# Substitutions in a nanobody against an integron-associated protein

The target is an integron-associated effector binding protein domain-containing protein from Bacillota.

Target sequence: MQTIIIVLDPGELVNPDLDLRYCVPDRIAELTNDSIRDNGYDYIDTEEHKPGPLMGIWLETEDAGENWPAVLNILQMEKFRGNDLSKSAKIYISDHEADDIENCVLVYPQ

Starting nanobody, numbered sequentially along its chain: DVQLVESGGGLVQPGGSLRLSCAASESISGIILMAWYRQGPGEQRELVAVISTGGITSYADSVKGRFTISRDNAKNMVYLLMSNLRPEDTAVYYCNRNVVDPWGQGTQVTVSS

Predicted structure:
């Protein structure tokens, strides 16, 4: 399985809400017919010049390089808890199971 | 690369209807999401509607209730039925499967009072 990670900065959201860790992956799985599935969440410590916790939403899929644009389209089309997540989210991918963004490639924003 | 050709645009009065068509050069049955975008004069391109392989749809708030996206996998076609058109719907409309693929020429929709 390959990895897609959505990274959210709560400071960039109009309505930061912990339910995002559940409603976002649930909707993605629904719209993609489980081609992109929930693989949990975790907080991400920032680098020293960007203090504060970020929220990572892990997704699993068979081909992250092919499928990550569908994730972006969903964030662009729908608001989640009143947020337009496409305005500030980052998307990372890996061609393997990855448990942190250091082993991933940033694909959005480009 | 998949080639997508948009058609069906034109000049229409406010309140009118149009059906846009998107013909794909390859099978679309395996494409997770197909989408319609639009770009108005001096505006950024915006996502209008998406449809999954399984027929689940989502719409931008500005068109919800007025536009219907559909796909016909047997004909390799995606459609956008636009109803109750407004002047702010004036734009070039594009279909695409994702934001990284090349854009086609699009089809112009003009809603003139």
């Amino acid at each position: 399985m390959q990895t897609i990670i959505i990274v959210l900065d709560p400071g960039e959201l109009v309505n930061p809400d912990l339910d995002l860790r559940y409603c976002v992956p649930d909707r993605i799985a629904e719209l993609t017919n489980d081609s992109i599935r929930d693989n949990g969440y975790d907080y991400i410590d920032t680098e020293e010049h960007k203090p504060g916790p970020l929220m990572g939403i892990w997704l699993e899929t068979e081909d992250a390089g092919e499928n990550w644009p569908a994730v972006l389209n969903i964030l662009q089309m729908e608001k989640f808890r009143g947020n337009d997540l496409s305005k500030s989210a980052k998307i990372y991918i890996s061609d393997h199971e990855a448990d942190d963004i250091e082993n991933c490639v940033l694909v959005y924003p480009q | 690369d998949v080639q997508l050709v948009e058609s069906g645009g034109g000049l229409v009065q406010p309140g009118g209807s149009l059906r846009l068509s998107c013909a794909a050069s390859e099978s679309i049955s395996g494409i997770i999401l197909m989408a319609w975008y639009r770009q108005g004069p001096g505006e950024q391109r915006e996502l209008v509607a998406v449809i999954s392989t399984g027929g689940i749809t989502s719409y931008a708030d500005s068109v919800k209730g007025r536009f219907t996206i559909s796909r016909d996998n047997a004909k390799n076609m995606v459609y956008l039925l636009m109803s109750n058109l407004r002047p702010e719907d004036t734009a070039v409309y594009y279909c695409n499967r994702n934001v990284v693929d090349p854009w086609g020429q699009g089809t112009q929709v003009t809603v003139s009072s």

All structures and binding effects described here are computed predictions, not measurements.

## Round 1: Ser52→Thr + Asn98→Ser

How does the starting nanobody, the first baseline, take small polar substitutions in CDR2 and CDR3?

Result: It is predicted to bind worse. Ser52 grazes target Leu31 and Asn98 rests against target Pro69, but the variant cannot be placed reliably, so neither substitution can be singled out.

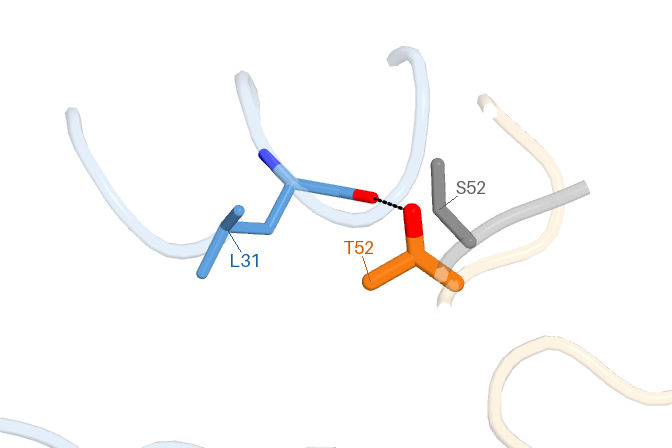
Ser52→Thr near target Leu31, with the old side chain gray, the new one orange and the target blue. Dashes in these pictures mark polar contacts in a single prediction; only those that persist from model to model count as bonds in the text.

## Round 2: Tyr59→Phe

Does removing a hydroxyl in CDR2 matter?

Result: Predicted binding is about the same, and the baseline keeps Tyr59. Either ring only brushes target Met77, suggesting that the hydroxyl contributes little.

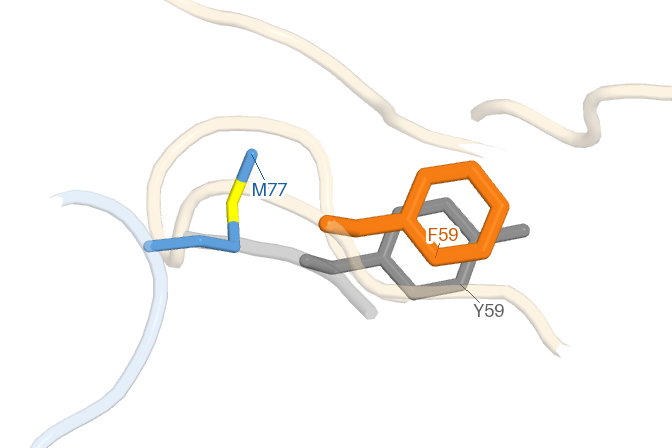
Tyr59→Phe beside target Met77.

## Round 3: Val50→Asn + Ile56→Arg

What if two hydrophobic CDR2 residues turn polar?

Result: The pair is predicted to weaken binding. Val50 lies against target Met77, and Ile56 against target Glu30 and Leu31. The new contacts are uncertain, though an amide may suit the greasy methionine less well than valine does.

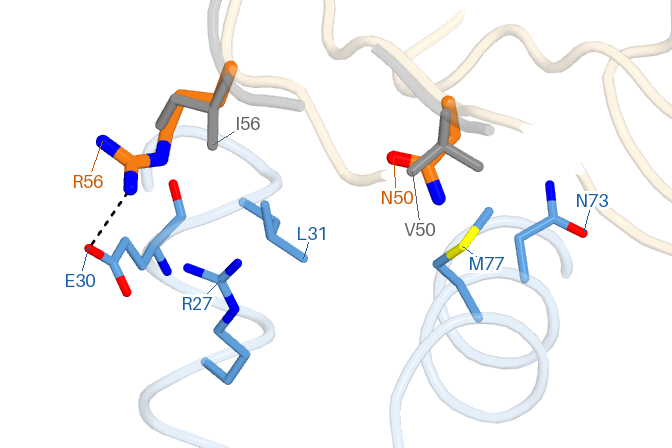
Val50→Asn + Ile56→Arg with target Glu30, Leu31 and Met77.

## Round 4: Ser58→Pro + Tyr59→Asn

How do proline and asparagine fare at the end of CDR2?

Result: By the model, this variant is less likely to bind. Ser58 hydrogen-bonds to target Glu78, which proline cannot do. That loss is a plausible cause, but the pose is unresolved and the Tyr59 ring is also gone.

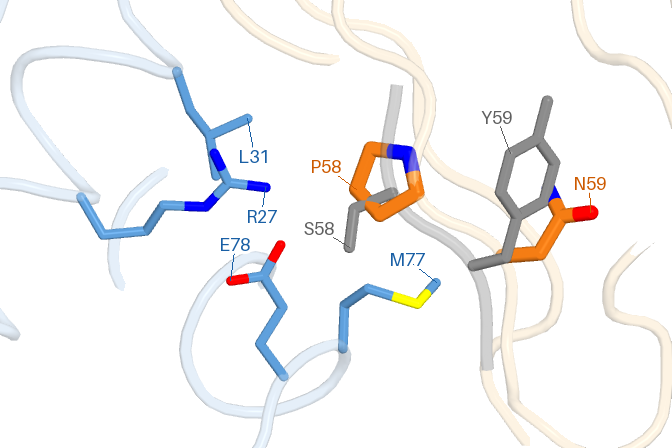
Ser58→Pro + Tyr59→Asn near target Met77 and Glu78.

## Round 5: Ile32→Glu + Val100→Trp

What comes of an acid in CDR1 and a large ring in CDR3?

Result: The design is predicted to bind worse, with no dependable placement. Ile32 nestles against target Thr32, Ser35 and Asn67, while Val100 meets target Trp68. Burying a charge or fitting the indole could each be costly.

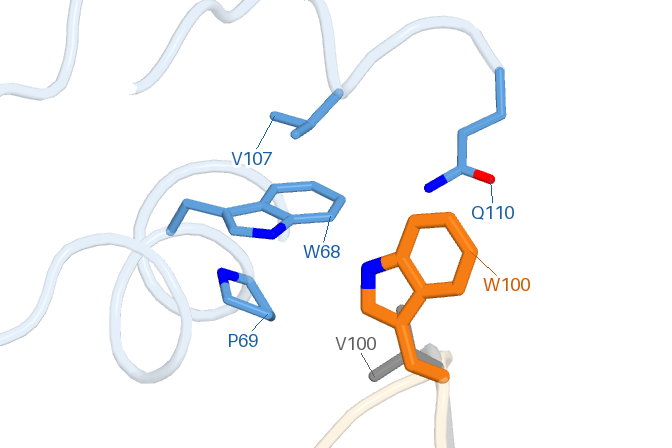
Val100→Trp laid onto the baseline pose, near target Trp68, Pro69 and Gln110.

## Round 6: Ser52→Leu + Ser58→Arg

What happens when both CDR2 serines grow?

Result: Binding is predicted to weaken. Leucine adds bulk near target Leu31, and arginine replaces the hydroxyl that bonds to target Glu78. A salt bridge might seem possible there, but no trustworthy pose supports one.

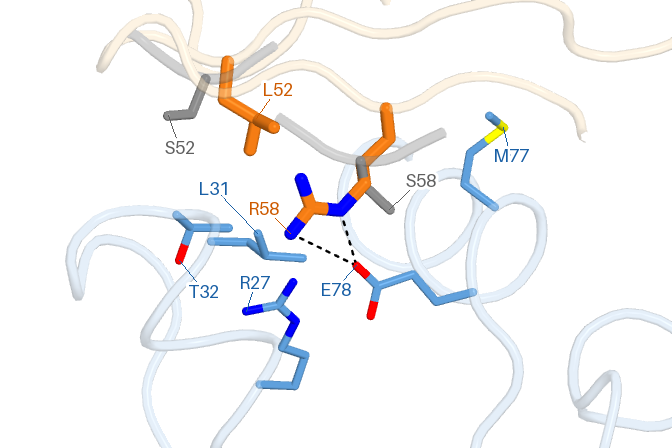
Ser52→Leu + Ser58→Arg with target Leu31 and Glu78.

## Round 7: Ser52→Thr + Val99→Pro

How does threonine at 52 do alongside a CDR3 proline?

Result: The model rates the variant less likely to bind. Val99 only skims target Leu72, Asn73 and Gln76, and the new arrangement is unclear, so contacts explain little. Threonine, shared with round 1, or a stiffened backbone could be responsible.

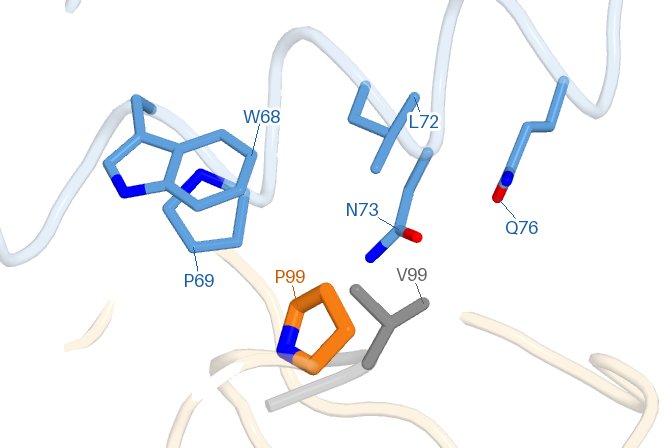
Val99→Pro near target Leu72, Asn73 and Gln76.

## Round 8: Ser52→Ile

What does isoleucine alone do at this CDR2 position?

Result: It is predicted to weaken binding, and the model settles on no pose. A branched hydrophobic side chain may fit poorly where the small, polar serine approaches target Leu31.

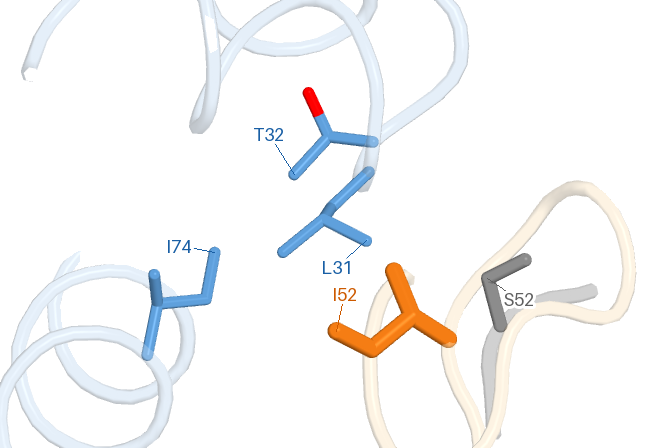
Ser52→Ile with target Leu31, Thr32 and Ile74.

## Round 9: Val100→Tyr

What does tyrosine alone do in CDR3?

Result: The design is predicted to bind better and becomes the baseline. Valine reaches only target Trp68, whereas tyrosine also lies against target Leu72, Tyr108 and Gln110. Its ring probably buries more of this largely hydrophobic patch. The backbone of binder Arg97 also gains a hydrogen bond to target Asn73.

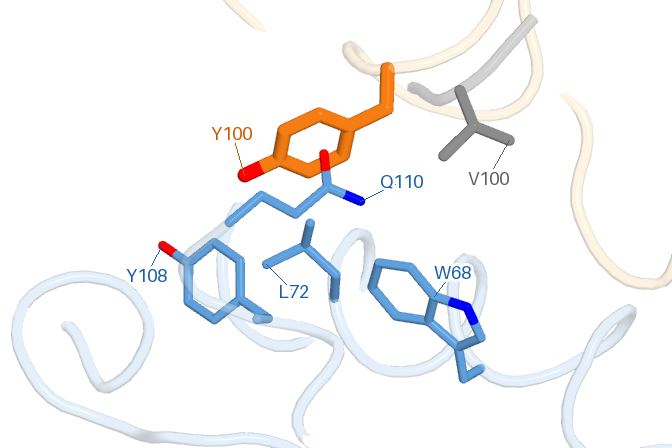
Val100→Tyr among target Trp68, Leu72, Tyr108 and Gln110.

## Round 10: Ile56→Arg + Val99→Gln

What if arginine returns at 56, now with glutamine in CDR3?

Result: The pair is predicted to strengthen binding greatly, and both join the baseline. Ile56 by now contacts only target Leu31. Arginine keeps that contact, lies along target Glu30 in a salt bridge, and hydrogen-bonds to its backbone and to target Asn33. Val99 has no stable partner, while the longer, polar glutamine hydrogen-bonds to target Gln76. Either substitution could drive the gain.

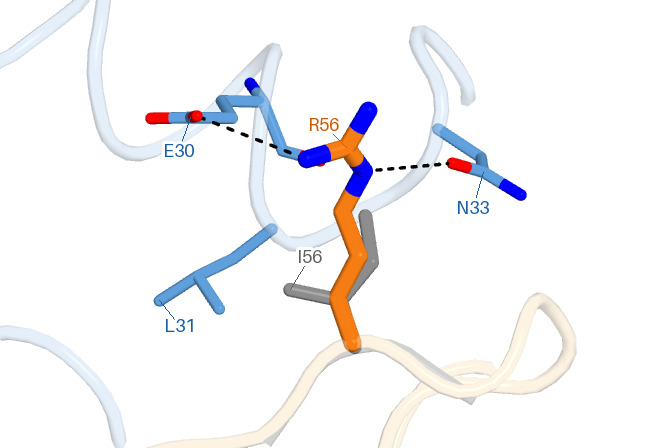
Ile56→Arg with target Glu30, Leu31 and Asn33.

## Round 11: Ser52→Asn + Arg56→Ala

How does CDR2 respond to an amide at 52 and a trimmed side chain at 56?

Result: This variant is more likely to bind, by the model, and is the new baseline. Ser52 at this stage hydrogen-bonds to the backbone of target Leu31; asparagine keeps that bond and adds close contact with the leucine. Alanine gives up arginine's bonds to target Glu30 and Asn33 and scarcely reaches Leu31, so those bonds appear dispensable, at least with Asn52 present.

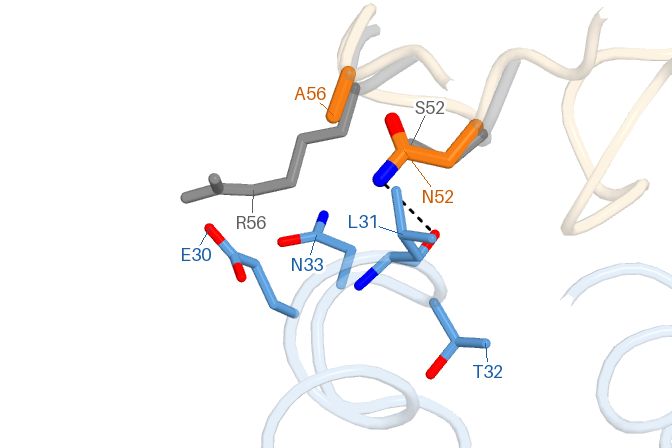
Ser52→Asn + Arg56→Ala near target Glu30, Leu31 and Asn33.

## Round 12: Asn52→Arg

What does a long, positive side chain do at 52?

Result: It is predicted to weaken binding sharply. The complex is no longer well defined, perhaps because arginine is too long to reproduce asparagine's bond to the backbone of target Leu31.

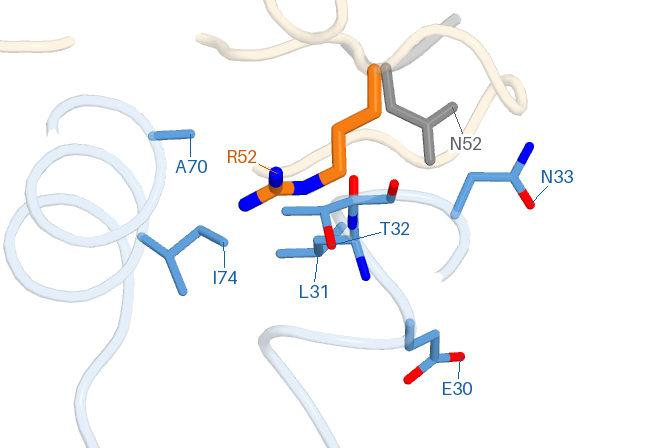
Asn52→Arg laid onto the baseline pose, near target Glu30, Leu31 and Thr32.

## Round 13: Leu33→Phe + Thr57→Ala

How does an aromatic ring in CDR1 combine with alanine in CDR2?

Result: The design is predicted to bind far worse. Phe33 keeps leucine's contacts with target Ala70 and Ile74 and adds target Asn73, which loses its hydrogen bond to binder Tyr37 and its contact with binder Leu47. Binder Ile32 also shifts from target Ser35 to Ala70. The ring may displace its neighbours, though Ala57 also drops threonine's faint contacts with target Arg27 and Leu31.

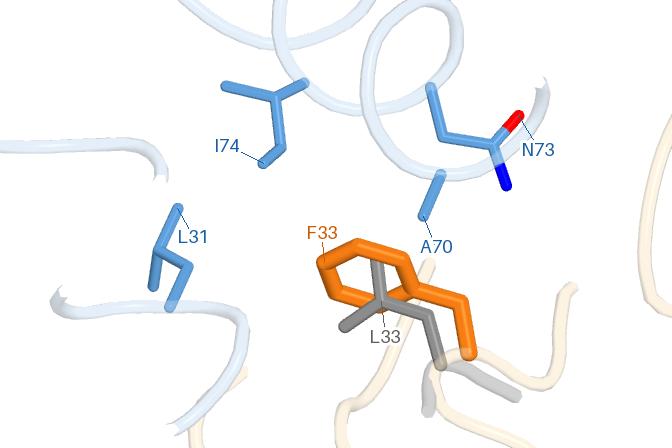
Leu33→Phe with target Ala70, Asn73 and Ile74.

## Round 14: Ile32→Leu + Arg97→Tyr

What follows from an isomer swap in CDR1 and another tyrosine in CDR3?

Result: Binding becomes much less likely, by the model. Leu32 retains isoleucine's partners and adds target Ile36 and Ala70. Tyr97, however, loses arginine's salt bridge to target Glu66 and backbone bond to target Asn73, while binder Tyr100 slips off target Leu72. These losses seem the likelier cause, though neither substitution is tested alone.

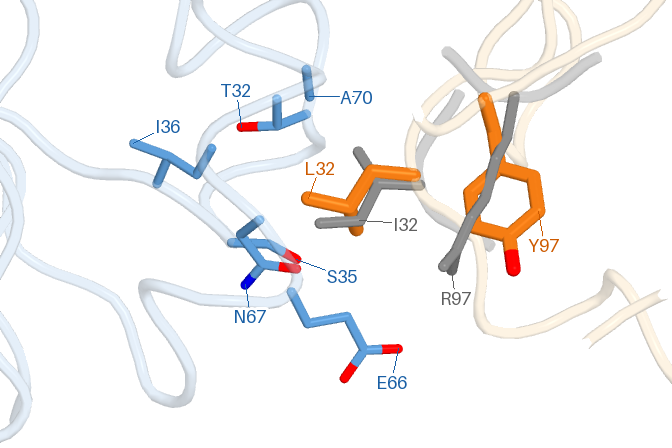
Ile32→Leu + Arg97→Tyr near target Thr32, Ile36 and Glu66.

## Round 15: Ile32→Phe + Asn52→Thr

What about phenylalanine in CDR1 with threonine in CDR2?

Result: Together they are predicted to weaken binding substantially, leaving the pose in doubt. The ring may crowd isoleucine's site by target Thr32, Ser35 and Asn67, and threonine may miss asparagine's hold on target Leu31.

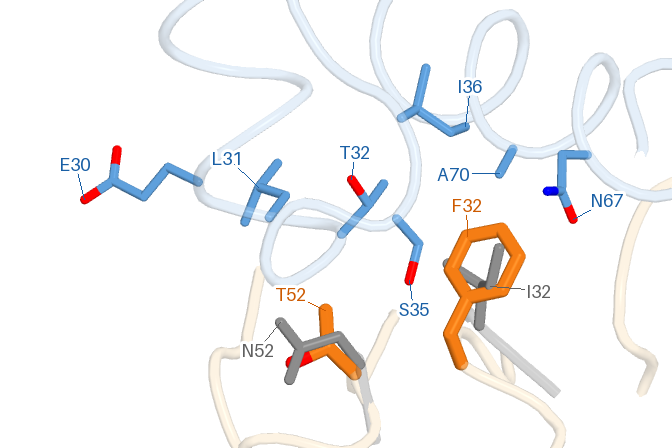
Ile32→Phe + Asn52→Thr with target Leu31, Thr32, Ser35 and Asn67.

## Round 16: Tyr100→Arg

How does arginine compare with the CDR3 tyrosine?

Result: The variant is predicted to bind much worse, and its contacts cannot be assigned. A flexible, charged chain probably covers target Trp68, Leu72 and Gln110 less well than a flat ring.

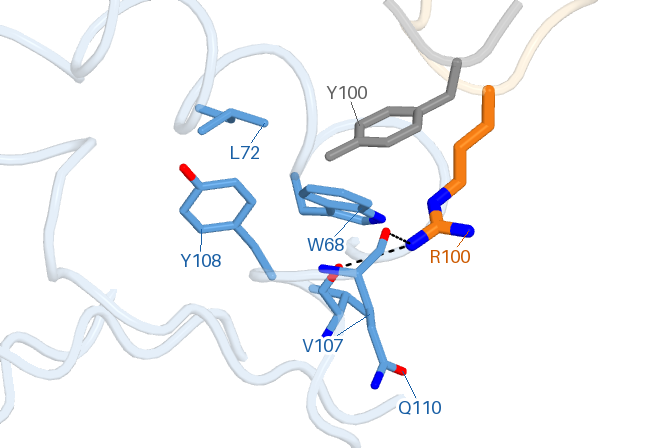
Tyr100→Arg near target Trp68, Leu72 and Gln110.

## Round 17: Asn52→His + Tyr100→Met

What do histidine in CDR2 and methionine in CDR3 bring?

Result: The model finds binding far less likely and offers no firm placement. Methionine is hydrophobic but lacks a ring to lay against target Trp68, and histidine may be too bulky beside target Leu31.

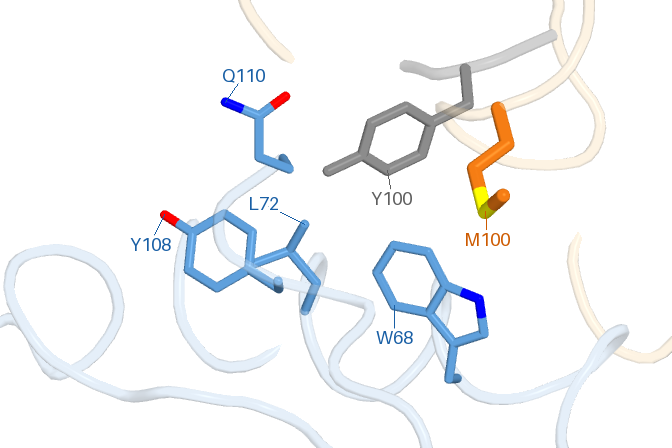
Tyr100→Met with target Trp68, Leu72 and Gln110.

## Round 18: Asn52→Asp + Tyr100→Ser

How do aspartate and serine fare at the same positions?

Result: This design is predicted to bind far worse, with its pose undetermined. Aspartate matches asparagine's shape, but its side chain cannot donate a hydrogen bond to the backbone of target Leu31. Serine is probably too short to span tyrosine's patch. Either could account for the drop.

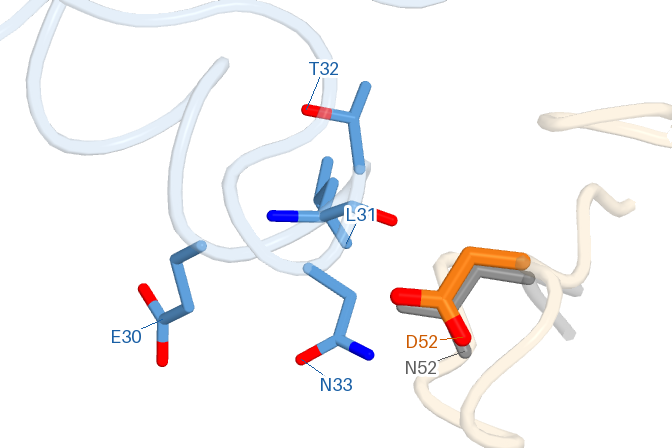
Asn52→Asp near target Glu30, Leu31 and Thr32.

## What does this target want from a binder?

The best design comes from round 11. It carries Ser52→Asn + Ile56→Ala + Val99→Gln + Val100→Tyr and is predicted to bind far better than the start, with a confidently modelled interface.

Final sequence: DVQLVESGGGLVQPGGSLRLSCAASESISGIILMAWYRQGPGEQRELVAVINTGGATSYADSVKGRFTISRDNAKNMVYLLMSNLRPEDTAVYYCNRNQYDPWGQGTQVTVSS

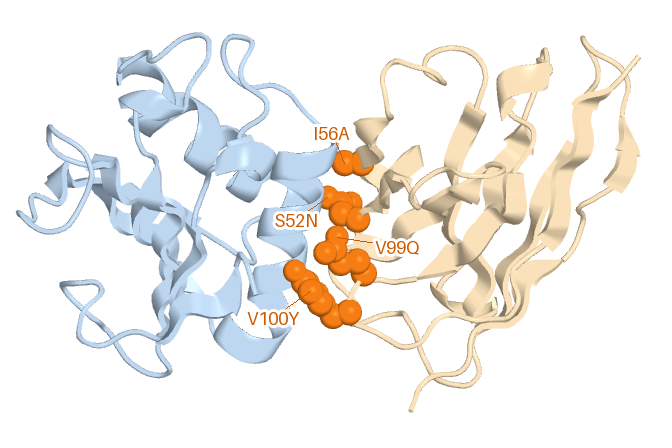
The final complex, with the target pale blue, the binder pale orange and side chains that differ from the start as orange spheres.

The predictions favor tyrosine at binder position 100, across target Trp68, Leu72 and Gln110; it is the only gain traced to a single substitution. They also favor designs with a compact hydrogen-bond donor at 52 for the backbone of target Leu31, and glutamine at 99 for target Gln76. With Asn52 present, alanine suffices at 56.

The favored designs keep aliphatic side chains at binder 32, 33 and 47, near target Thr32, Ile74 and Met77 respectively. They also keep polar links from binder Tyr37, Ser58 and Arg97 to target Asn73, Glu78 and Glu66.

The predictions argue against isoleucine or arginine at 52 and against removing the ring at 100. More tentatively, since the evidence comes from pairs, they disfavor threonine at 52, phenylalanine at 32 or 33, and replacing Ser58 or Arg97.